Minibinder design against divergent protein kinase domain 2A

A tryptophan on a loop, with a phenylalanine two residues along, is the most distinctive feature of this site on divergent protein kinase domain 2A (isoform X2, from Amniota). The target sequence, which may cover just one domain of the protein, is: MKGISVFCDQSFPSDEGWPFAKYLGACGRMVAVNYVGEELWSYFNAPWEKRVDLAWQLMEIAEQLTNNDFEFALYLLDVSFDNFAVGPRDGKVIIVDAENVLVADKRLIRQNKPENWDVWYESKFDDCDKEACLSFSKEILCARATVDHNYYAVCQNLLSRHATWRGTSGGLLHDPPSEIAKDGRLEALLDECANPKKRYGRFQAAKELREYLAQLSNNVR

The starting design is an 89-residue minibinder: MLIVIVAEGNLVRIFIFDGDQQALVEMVARPPEDPDPDEPGARDIHYRIRNRYGDTLDGVFRVRSPDELEGAVDEAIERALRVLRENAR

This is the structural model for those sequences.
């Protein structure tokens, strides 16, 4: 296996007769496509409080997909405003295009100990000319236990001032109210999450940003 | 609630994140060991539901034809959500 597979896990049953690709198509379609909400982009100019709530949910998704009790990491390989929707009745963010999810089995990584498995991986900020660019290596994502990729993707492409979509620059948290903007904390957290200046700074910035957004949105779940 | 469905060859994994609750469903479809001649396309869906605490529930249900395989994912999600509601801690 060259590691080109969409999935890092190679222990699935090969002879079980699942006609999955023939009949189910993209299985993410059943969850993401059939539960249609408004695309995330339609909220780009929503009231500040709504945009904060959605940003918090996006950071929560990044955290849950990266760190969960099943010891799988689910890395989002395509993050843009059209890959998420918002449920019209419950206001919950959902992923609408799950074909670009890389599944890494962290238990298997720890067992096999590929080179640098225990060295933290820091995603590189990618300021390319195309909208929703992401810089990543599937081989590294499958080989390291600690990776900041989901925080990088959400912060760079959706939340920070570096986000660009449909010709508009700026992320979901653009133009904060003056009382939020005055102390510079939100801007500093977003900048560090998208393009850290400190070694491994994205991990801490993502944690602080998630906590700060929860505070601003009054999410006490 | 976040539900992520990941297909990997003969294995389907369904990750469910709902507040403080988490569930993982792993499932495979197999031809029945004792086929019913009236349902030649039937498949047995063998599944395991795990919660965040390591509790597991194994089960099987049958779909009558390949056309019902999309419904198998919905059925597995419904069973997993029922488990989460019963085991909220």
């Amino acid at each position: 296996m060259k590691g080109i597979s969409v999935f890092c896990d190679q222990s699935f049953p090969s002879d079980e007769g699942w006609p999955f690709a023939k009949y189910l198509g993209a299985c993410g379609r059943m969850v993401a496509v059939n539960y249609v909400g408004e695309e995330l982009w339609s909220y780009f100019n929503a009231p500040w409080e709504k945009r904060v709530d959605l940003a918090w949910q996006l950071m929560e998704i990044a955290e849950q997909l990266t760190n969960n009790d099943f010891e799988f990491a689910l890395y989002l390989l395509d993050v843009s405003f059209d890959n998420f929707a918002v449920g019209p009745r419950d206001g919950k963010v959902i992923i609408v295009d799950a074909e670009n999810v890389l599944v890494a089995d962290k238990r298997l990584i720890r067992q096999n100990k590929p080179e640098n498995w225990d060295v933290w991986y820091e995603s590189k900020f990618d300021d390319c000319d195309k909208e929703a660019c992401l810089s990543f290596s599937k081989e590294i994502l499958c080989a390291r236990a600690t990776v900041d990729h989901n925080y990088y993707a959400v912060c760079q492409n959706l939340l920070s001032r570096h986000a660009t979509w449909r010709g508009t620059s700026g992320g979901l948290l653009h133009d904060p109210p003056s009382e939020i903007a005055k102390d510079g904390r939100l801007e500093a957290l977003l900048d560090e999450c998208a393009n850290p200046k400190k070694r491994y700074g994205r991990f801490q910035a993502a944690k602080e940003l998630r906590e700060y957004l929860a505070q601003l949105s009054n999410n006490v779940r | 609630m976040l539900i992520v469905i990941v297909a990997e060859g003969n294995l389907v994994r369904i990750f469910i994140f709902d507040g403080d609750q988490q569930a993982l469903v792993e499932m495979v479809a197999r031809p029945p060991e004792d086929p019913d001649p009236d349902e030649p396309g039937a498949r047995d869906i063998h599944y395991r539901i795990r919660n965040r605490y390591g509790d597991t529930l194994d089960g099987v249900f049958r779909v009558r034809s390949p056309d019902e395989l999309e419904g198998a994912v919905d059925e597995a999600i419904e069973r997993a959500l029922r488990v989460l509601r019963e085991n909220a801690r």

All structures here are computed, and every statement about binding rests on calculation rather than experiment.

In the starting model, the binder's third and fourth strands and its helix meet that tryptophan, target Trp18. Its first three strands also lie across a largely hydrophobic surface that includes target Phe7, Phe20, Phe70, Phe72 and Leu74. Each variant makes one swap in the reference, meaning the best design so far, and is compared with it.

Variant 1. F15V is predicted to bind more weakly than the starting design. Binder Phe15, on the second strand, packs against target Phe72 and Leu74. With valine there, the complex cannot be modelled with confidence, so there are no new contacts to compare. Valine is hydrophobic and suits a strand, but it is probably too short to fill the space the ring occupies. Phe15 stays.

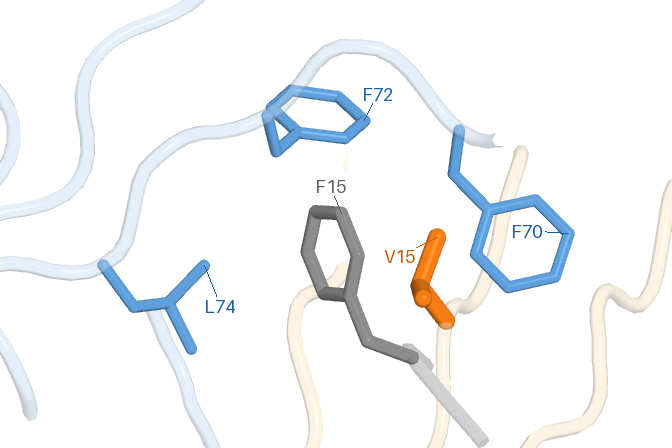
The F15V swap beside target Phe70, Phe72 and Leu74, with the old side chain in gray, the new one in orange and target residues in blue. Only one of the repeated predictions is pictured each time, with dashes for its possible hydrogen bonds; only those that persist from model to model count as bonds in the text.

Variant 2. With F17G, predicted binding is far weaker. Binder Phe17, further along the same strand, rests on target Gln64 and Asn68, at the end of a helix and in the loop beyond. Again the variant yields no reliable placement of the binder. Glycine removes the whole side chain and makes the strand more flexible, and either effect could contribute. The swap is dropped.

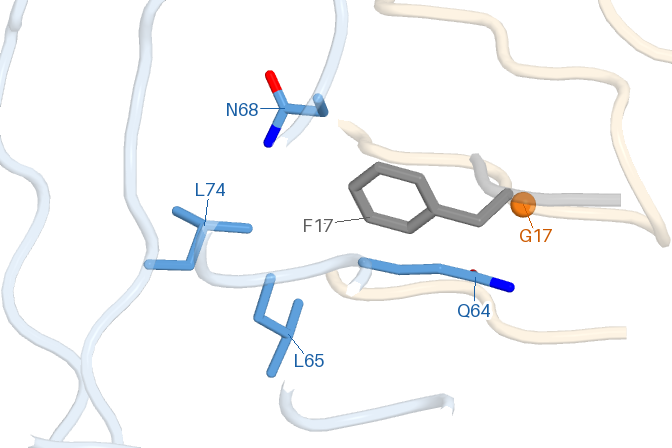
The F17G swap with target Gln64, Leu65, Asn68 and Leu74.

Variant 3. A7S leaves predicted binding about the same. Binder Ala7, on the first strand, packs against target Phe20, whereas serine only grazes that ring and target Met1, Ser5 and Phe7. The position seems to accept a small polar side chain without profiting from the hydroxyl. The reference keeps alanine.

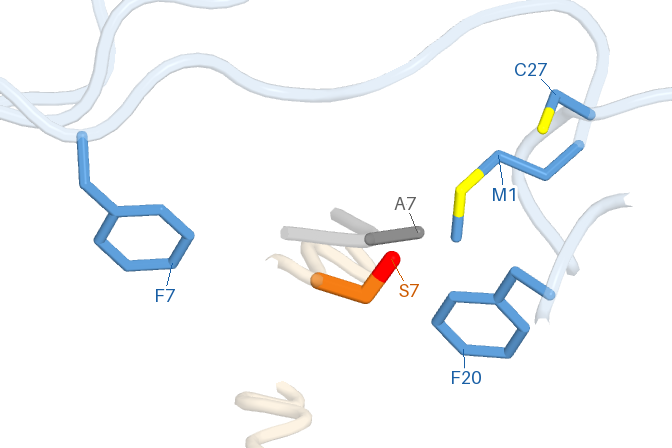
The A7S swap among target Met1, Phe7, Phe20 and Cys27.

Variant 4. The L24K variant is expected to bind more weakly. On the third strand, binder Leu24 lies against both Phe70 and Phe72 of the target. Lysine keeps the contact with Phe70 but loses Phe72. A slender, flexible chain with a charged tip is probably a poorer cover for these rings than branched, nonpolar leucine. Lysine is not adopted.

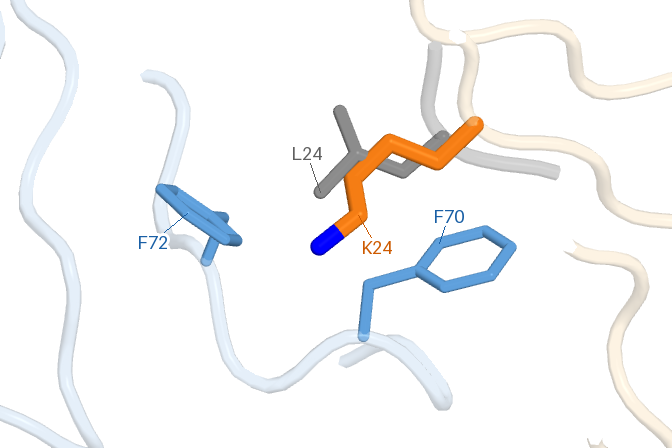
The L24K swap next to target Phe70 and Phe72.

Variant 5. R30K makes no real difference to predicted binding. Neither arginine nor lysine at this third-strand position holds a steady contact with the target, and the positive charge is conserved. Elsewhere, the backbone of binder Gly19 gains a hydrogen bond to target Gln64, with no evident benefit. The starting design remains the reference.

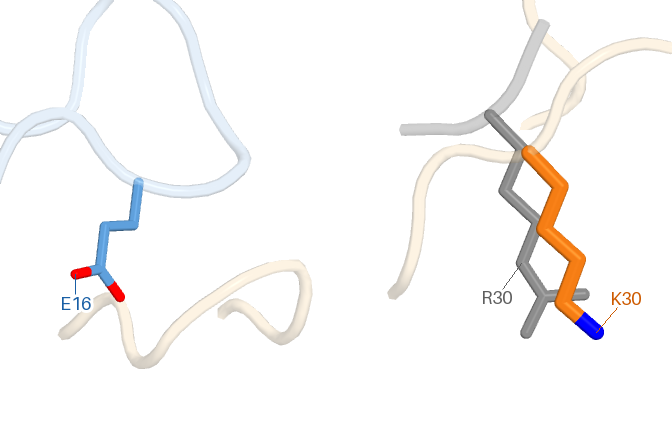
The R30K swap with target Glu16.

Variant 6. L2N is predicted to bind far more tightly. Binder Leu2, near the beginning of the first strand, packs against target Ile61, Leu65 and Ile95. Asparagine gives up Ile61 and Leu65, packs on Ile94 and Ile95, and hydrogen-bonds to the backbone of target Val93 and Ile95. Its amide can both donate and accept hydrogen bonds, so it can pair with a strand's backbone as leucine cannot, which probably helps to fix this end of the binder. Other contacts appear too: binder Val4 packs on target Gly28, binder Ile5 forms a backbone hydrogen bond with the same glycine, and binder Phe17 reaches target Leu65. This variant becomes the reference.

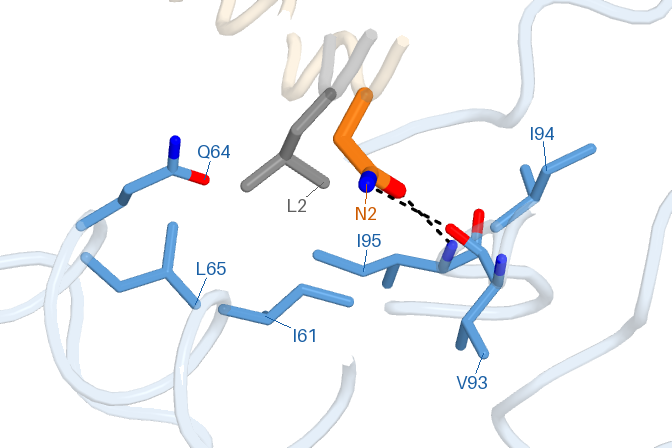
The L2N swap with target Ile61, Leu65, Val93, Ile94 and Ile95.

Variant 7. Predicted binding is essentially unchanged by E8G. In the new reference, binder Glu8 on the first strand packs against target Lys2 and Phe7 and forms a salt bridge with the lysine. Glycine merely brushes Phe7. The binder's Val4 and Ile5 contacts with target Gly28 also go, as does the packing of binder Ala7 on target Ala21. The salt bridge appears to add little, perhaps because water competes well for charges near the end of a chain. Glu8 is retained.

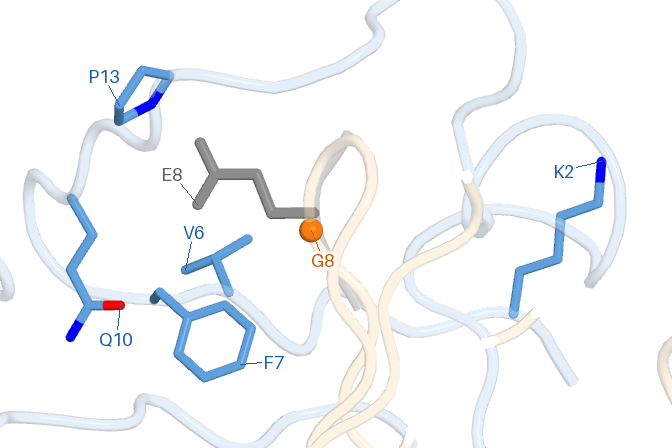
The E8G swap near target Lys2, Val6, Phe7 and Gln10.

Variant 8. M27V is predicted to bind more weakly. Binder Met27, on the third strand, makes only glancing contact with target Phe20 in the reference. Valine packs on target Trp18 instead, and the binder shifts on the target. Binder Asn10 and Val12 also engage Trp18, and Glu8 meets target Phe12. However, the backbone hydrogen bonds from binder Ile5 to target Gly28 and from binder Gly9 to target Phe20 are lost, along with the Val4 contact on Gly28. The shift may cost more than the new packing returns. Methionine stays.

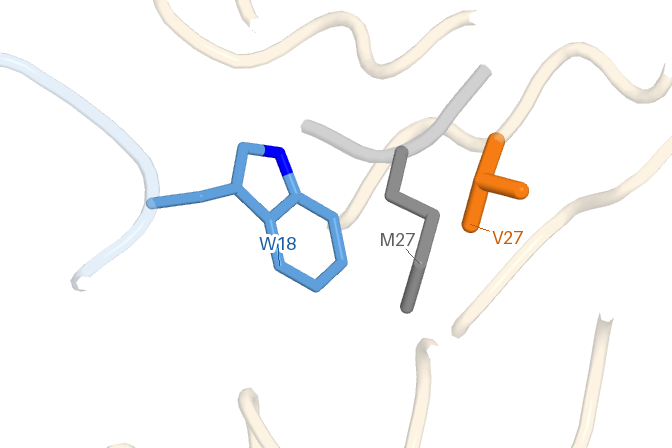
The M27V swap beside target Trp18.

Variant 9. I3V is expected to bind about as well as the reference. Isoleucine and valine at this first-strand position both pack on target Val31. Binder Glu8 picks up target Phe12, while binder Val4 leaves target Gly28. Both side chains are nonpolar and branched near the backbone, and isoleucine's extra carbon seems unnecessary. The reference is unchanged.

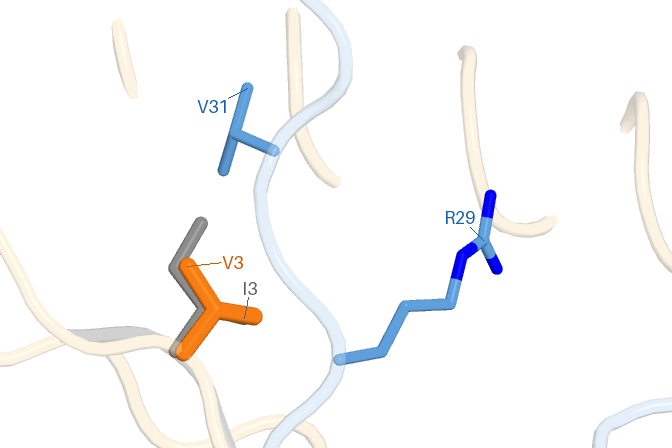
The I3V swap with target Arg29 and Val31.

Variant 10. E8A, too, has no appreciable effect on predicted binding. The packing of binder Glu8 on target Lys2 and Phe7 and its salt bridge give way to a faint touch on target Ala21. Binder Val4, Ala7 and Phe17 lose contact with target Gly28, Ala21 and Leu74, respectively. Since glycine is tolerated as well, this reference does not appear to depend on the glutamate's charge or length. The swap is not carried forward.

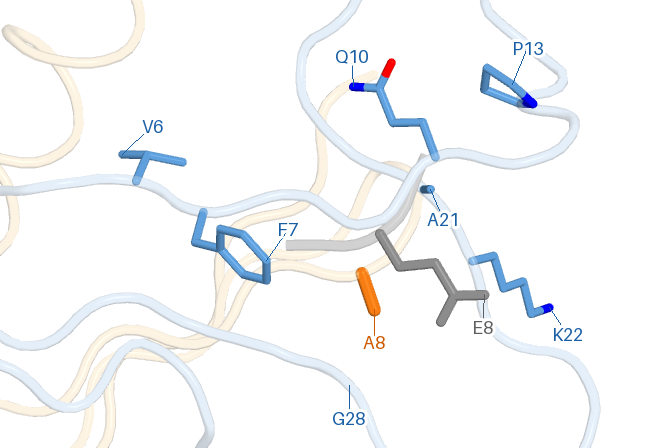
The E8A swap near target Val6, Phe7, Gln10 and Ala21.

Variant 11. For R13N, the prediction is weaker binding. Binder Arg13, on the second strand, packs against target Phe7 and Phe72, while asparagine scarcely reaches Phe72. Arginine's long chain and flat, charged head suit aromatic rings, and asparagine is probably too short to replace them. The binder's contacts with target Gly28 and Ala21 also go, but E8G loses these without penalty, so the missing reach is the likelier cause. Arg13 is kept.

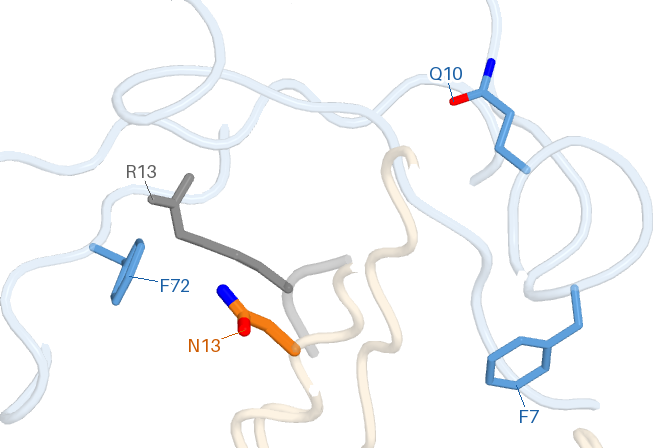
The R13N swap with target Phe7, Gln10 and Phe72.

Variant 12. L11I neither tightens nor weakens predicted binding. Binder Leu11, on the second strand, only skims target Phe7 and Phe20, and isoleucine skims Phe20 alone. Binder Glu8 gains target Phe12 and binder Glu70 gains target Leu24, while binder Val4 loses target Gly28. With such light contact at position 11, the side chain's branching seems to matter little. Leucine remains.

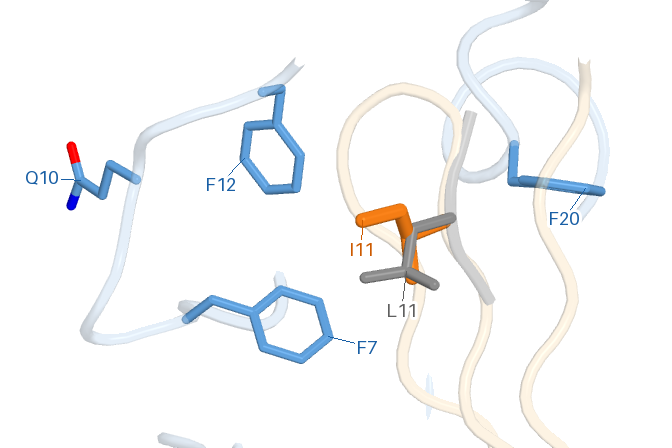
The L11I swap among target Phe7, Gln10, Phe12 and Phe20.

Variant 13. F15M is predicted to bind far more weakly. Methionine packs on the same target residues as binder Phe15, namely Phe72 and Leu74, so the local contacts alone do not explain the drop. Further off, binder Asn2 loses its hydrogen bond to target Val93, Phe17 loses target Gln64, and Val4 loses target Gly28. Taken with F15V, this suggests that hydrophobicity is not enough at position 15, and that a broad, rigid ring helps seat the neighbouring contacts. The swap is discarded.

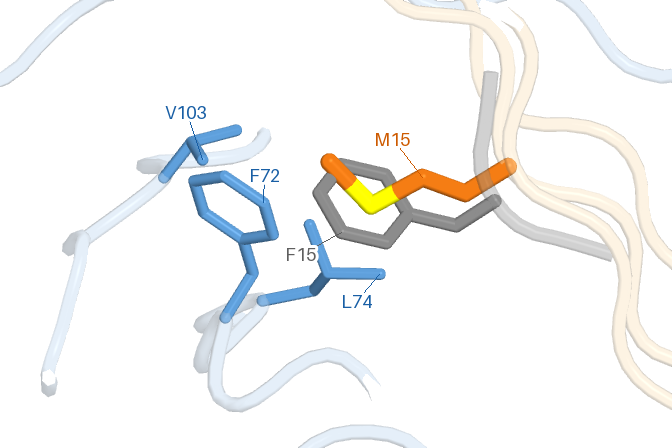
The F15M swap against target Phe72, Leu74 and Val103.

Variant 14. A7W weakens predicted binding. Binder Ala7 fits against target Phe20 and Ala21, whereas tryptophan contacts target Phe20 and Leu24. The backbone hydrogen bonds from binder Ile5 to target Gly28 and from binder Gly9 to target Phe20 disappear, as does the Val4 contact on Gly28. Serine is tolerated here in the starting design, so bulk is the likely problem: the large ring may hold the strand away from the target. Alanine stays.

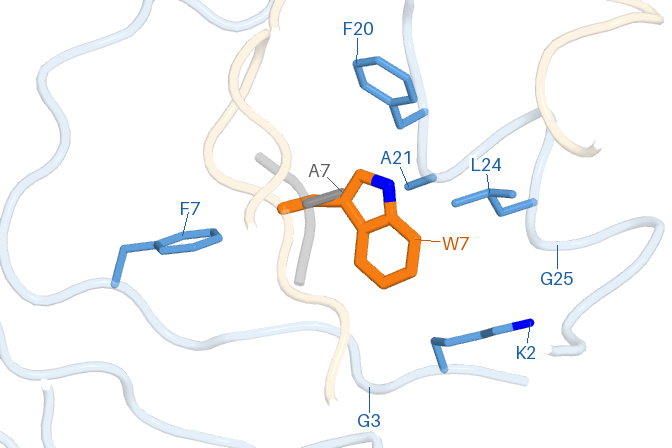
The A7W swap with target Phe7, Phe20, Ala21 and Leu24.

Variant 15. With L24F, the binder is predicted to bind more tightly. Like binder Leu24, phenylalanine packs against target Phe70 and Phe72, but its ring probably covers them more fully. That reading also fits the weaker prediction for lysine here. Elsewhere, binder Val6 gains target Val101, and binder Glu8 packs on and hydrogen-bonds to target Ser5. The binder's contacts with target Gly28 and Ala21 are lost, a further sign that they are dispensable. This variant becomes the reference.

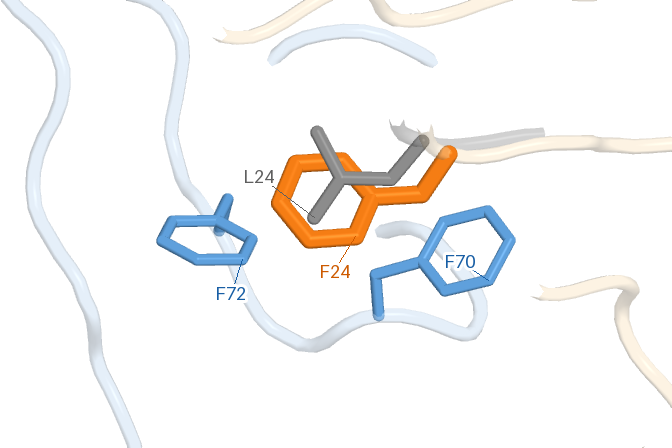
The L24F swap next to target Phe70 and Phe72.

Variant 16. R43W is predicted to bind more weakly. Binder Arg43, on the fourth strand, packs against target Trp18. The incoming tryptophan lies on the flanking Gly17 and Pro19 instead. Binder Asn10 gains a contact with Trp18, but binder Val6 loses target Val6 and Phe7, and binder Glu8 loses its hydrogen bond to target Ser5. A long, flexible, positively charged side chain may settle against the target's ring more readily than another rigid ring can. Arg43 stays.

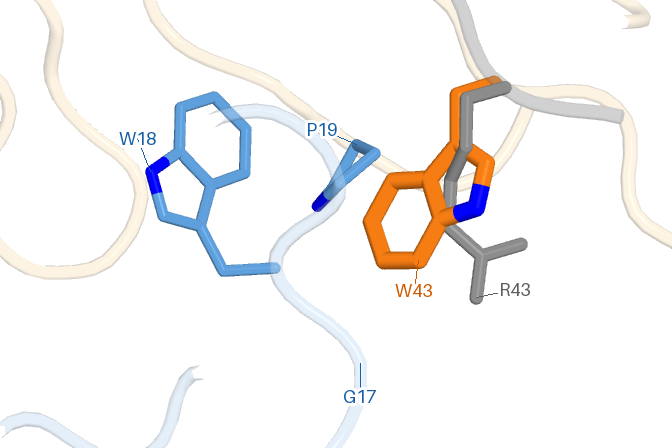
The R43W swap with target Gly17, Trp18 and Pro19.

The best design overall is variant 15, which carries L2N and L24F. Its interface is modelled with confidence, and it is predicted to bind far more tightly than the starting design. Its sequence is: MNIVIVAEGNLVRIFIFDGDQQAFVEMVARPPEDPDPDEPGARDIHYRIRNRYGDTLDGVFRVRSPDELEGAVDEAIERALRVLRENAR

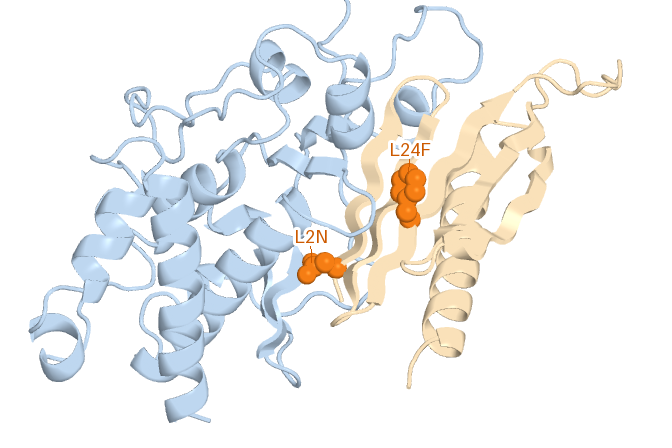
The whole final complex, with the target in pale blue, the binder in pale orange and the side chains that differ from the start as orange spheres.

For this target, the predictions favor a hydrophobic, aromatic binder face with a polar anchor at one end. The anchor is asparagine at binder position 2, hydrogen-bonding to the backbone of target Val93 and Ile95. Phenylalanine is favored at position 15 over target Phe72 and Leu74, at 17 against target Gln64, Leu65 and Asn68, and at 24 on target Phe70 and Phe72. Arginine suits position 13, between target Phe7 and Phe72, and position 43, against target Trp18. Position 7, facing target Phe20, does best with a small side chain. Positions 3, 8, 11 and 30 tolerate the swaps tried, though none improves on its reference.

The predictions argue against trading the ring at position 15 for valine or methionine, stripping the side chain from 17, shortening Arg13, or putting lysine at 24. They also disfavor tryptophan at 7 or 43 and valine at 27, each of which makes a new contact while the binder loses others elsewhere.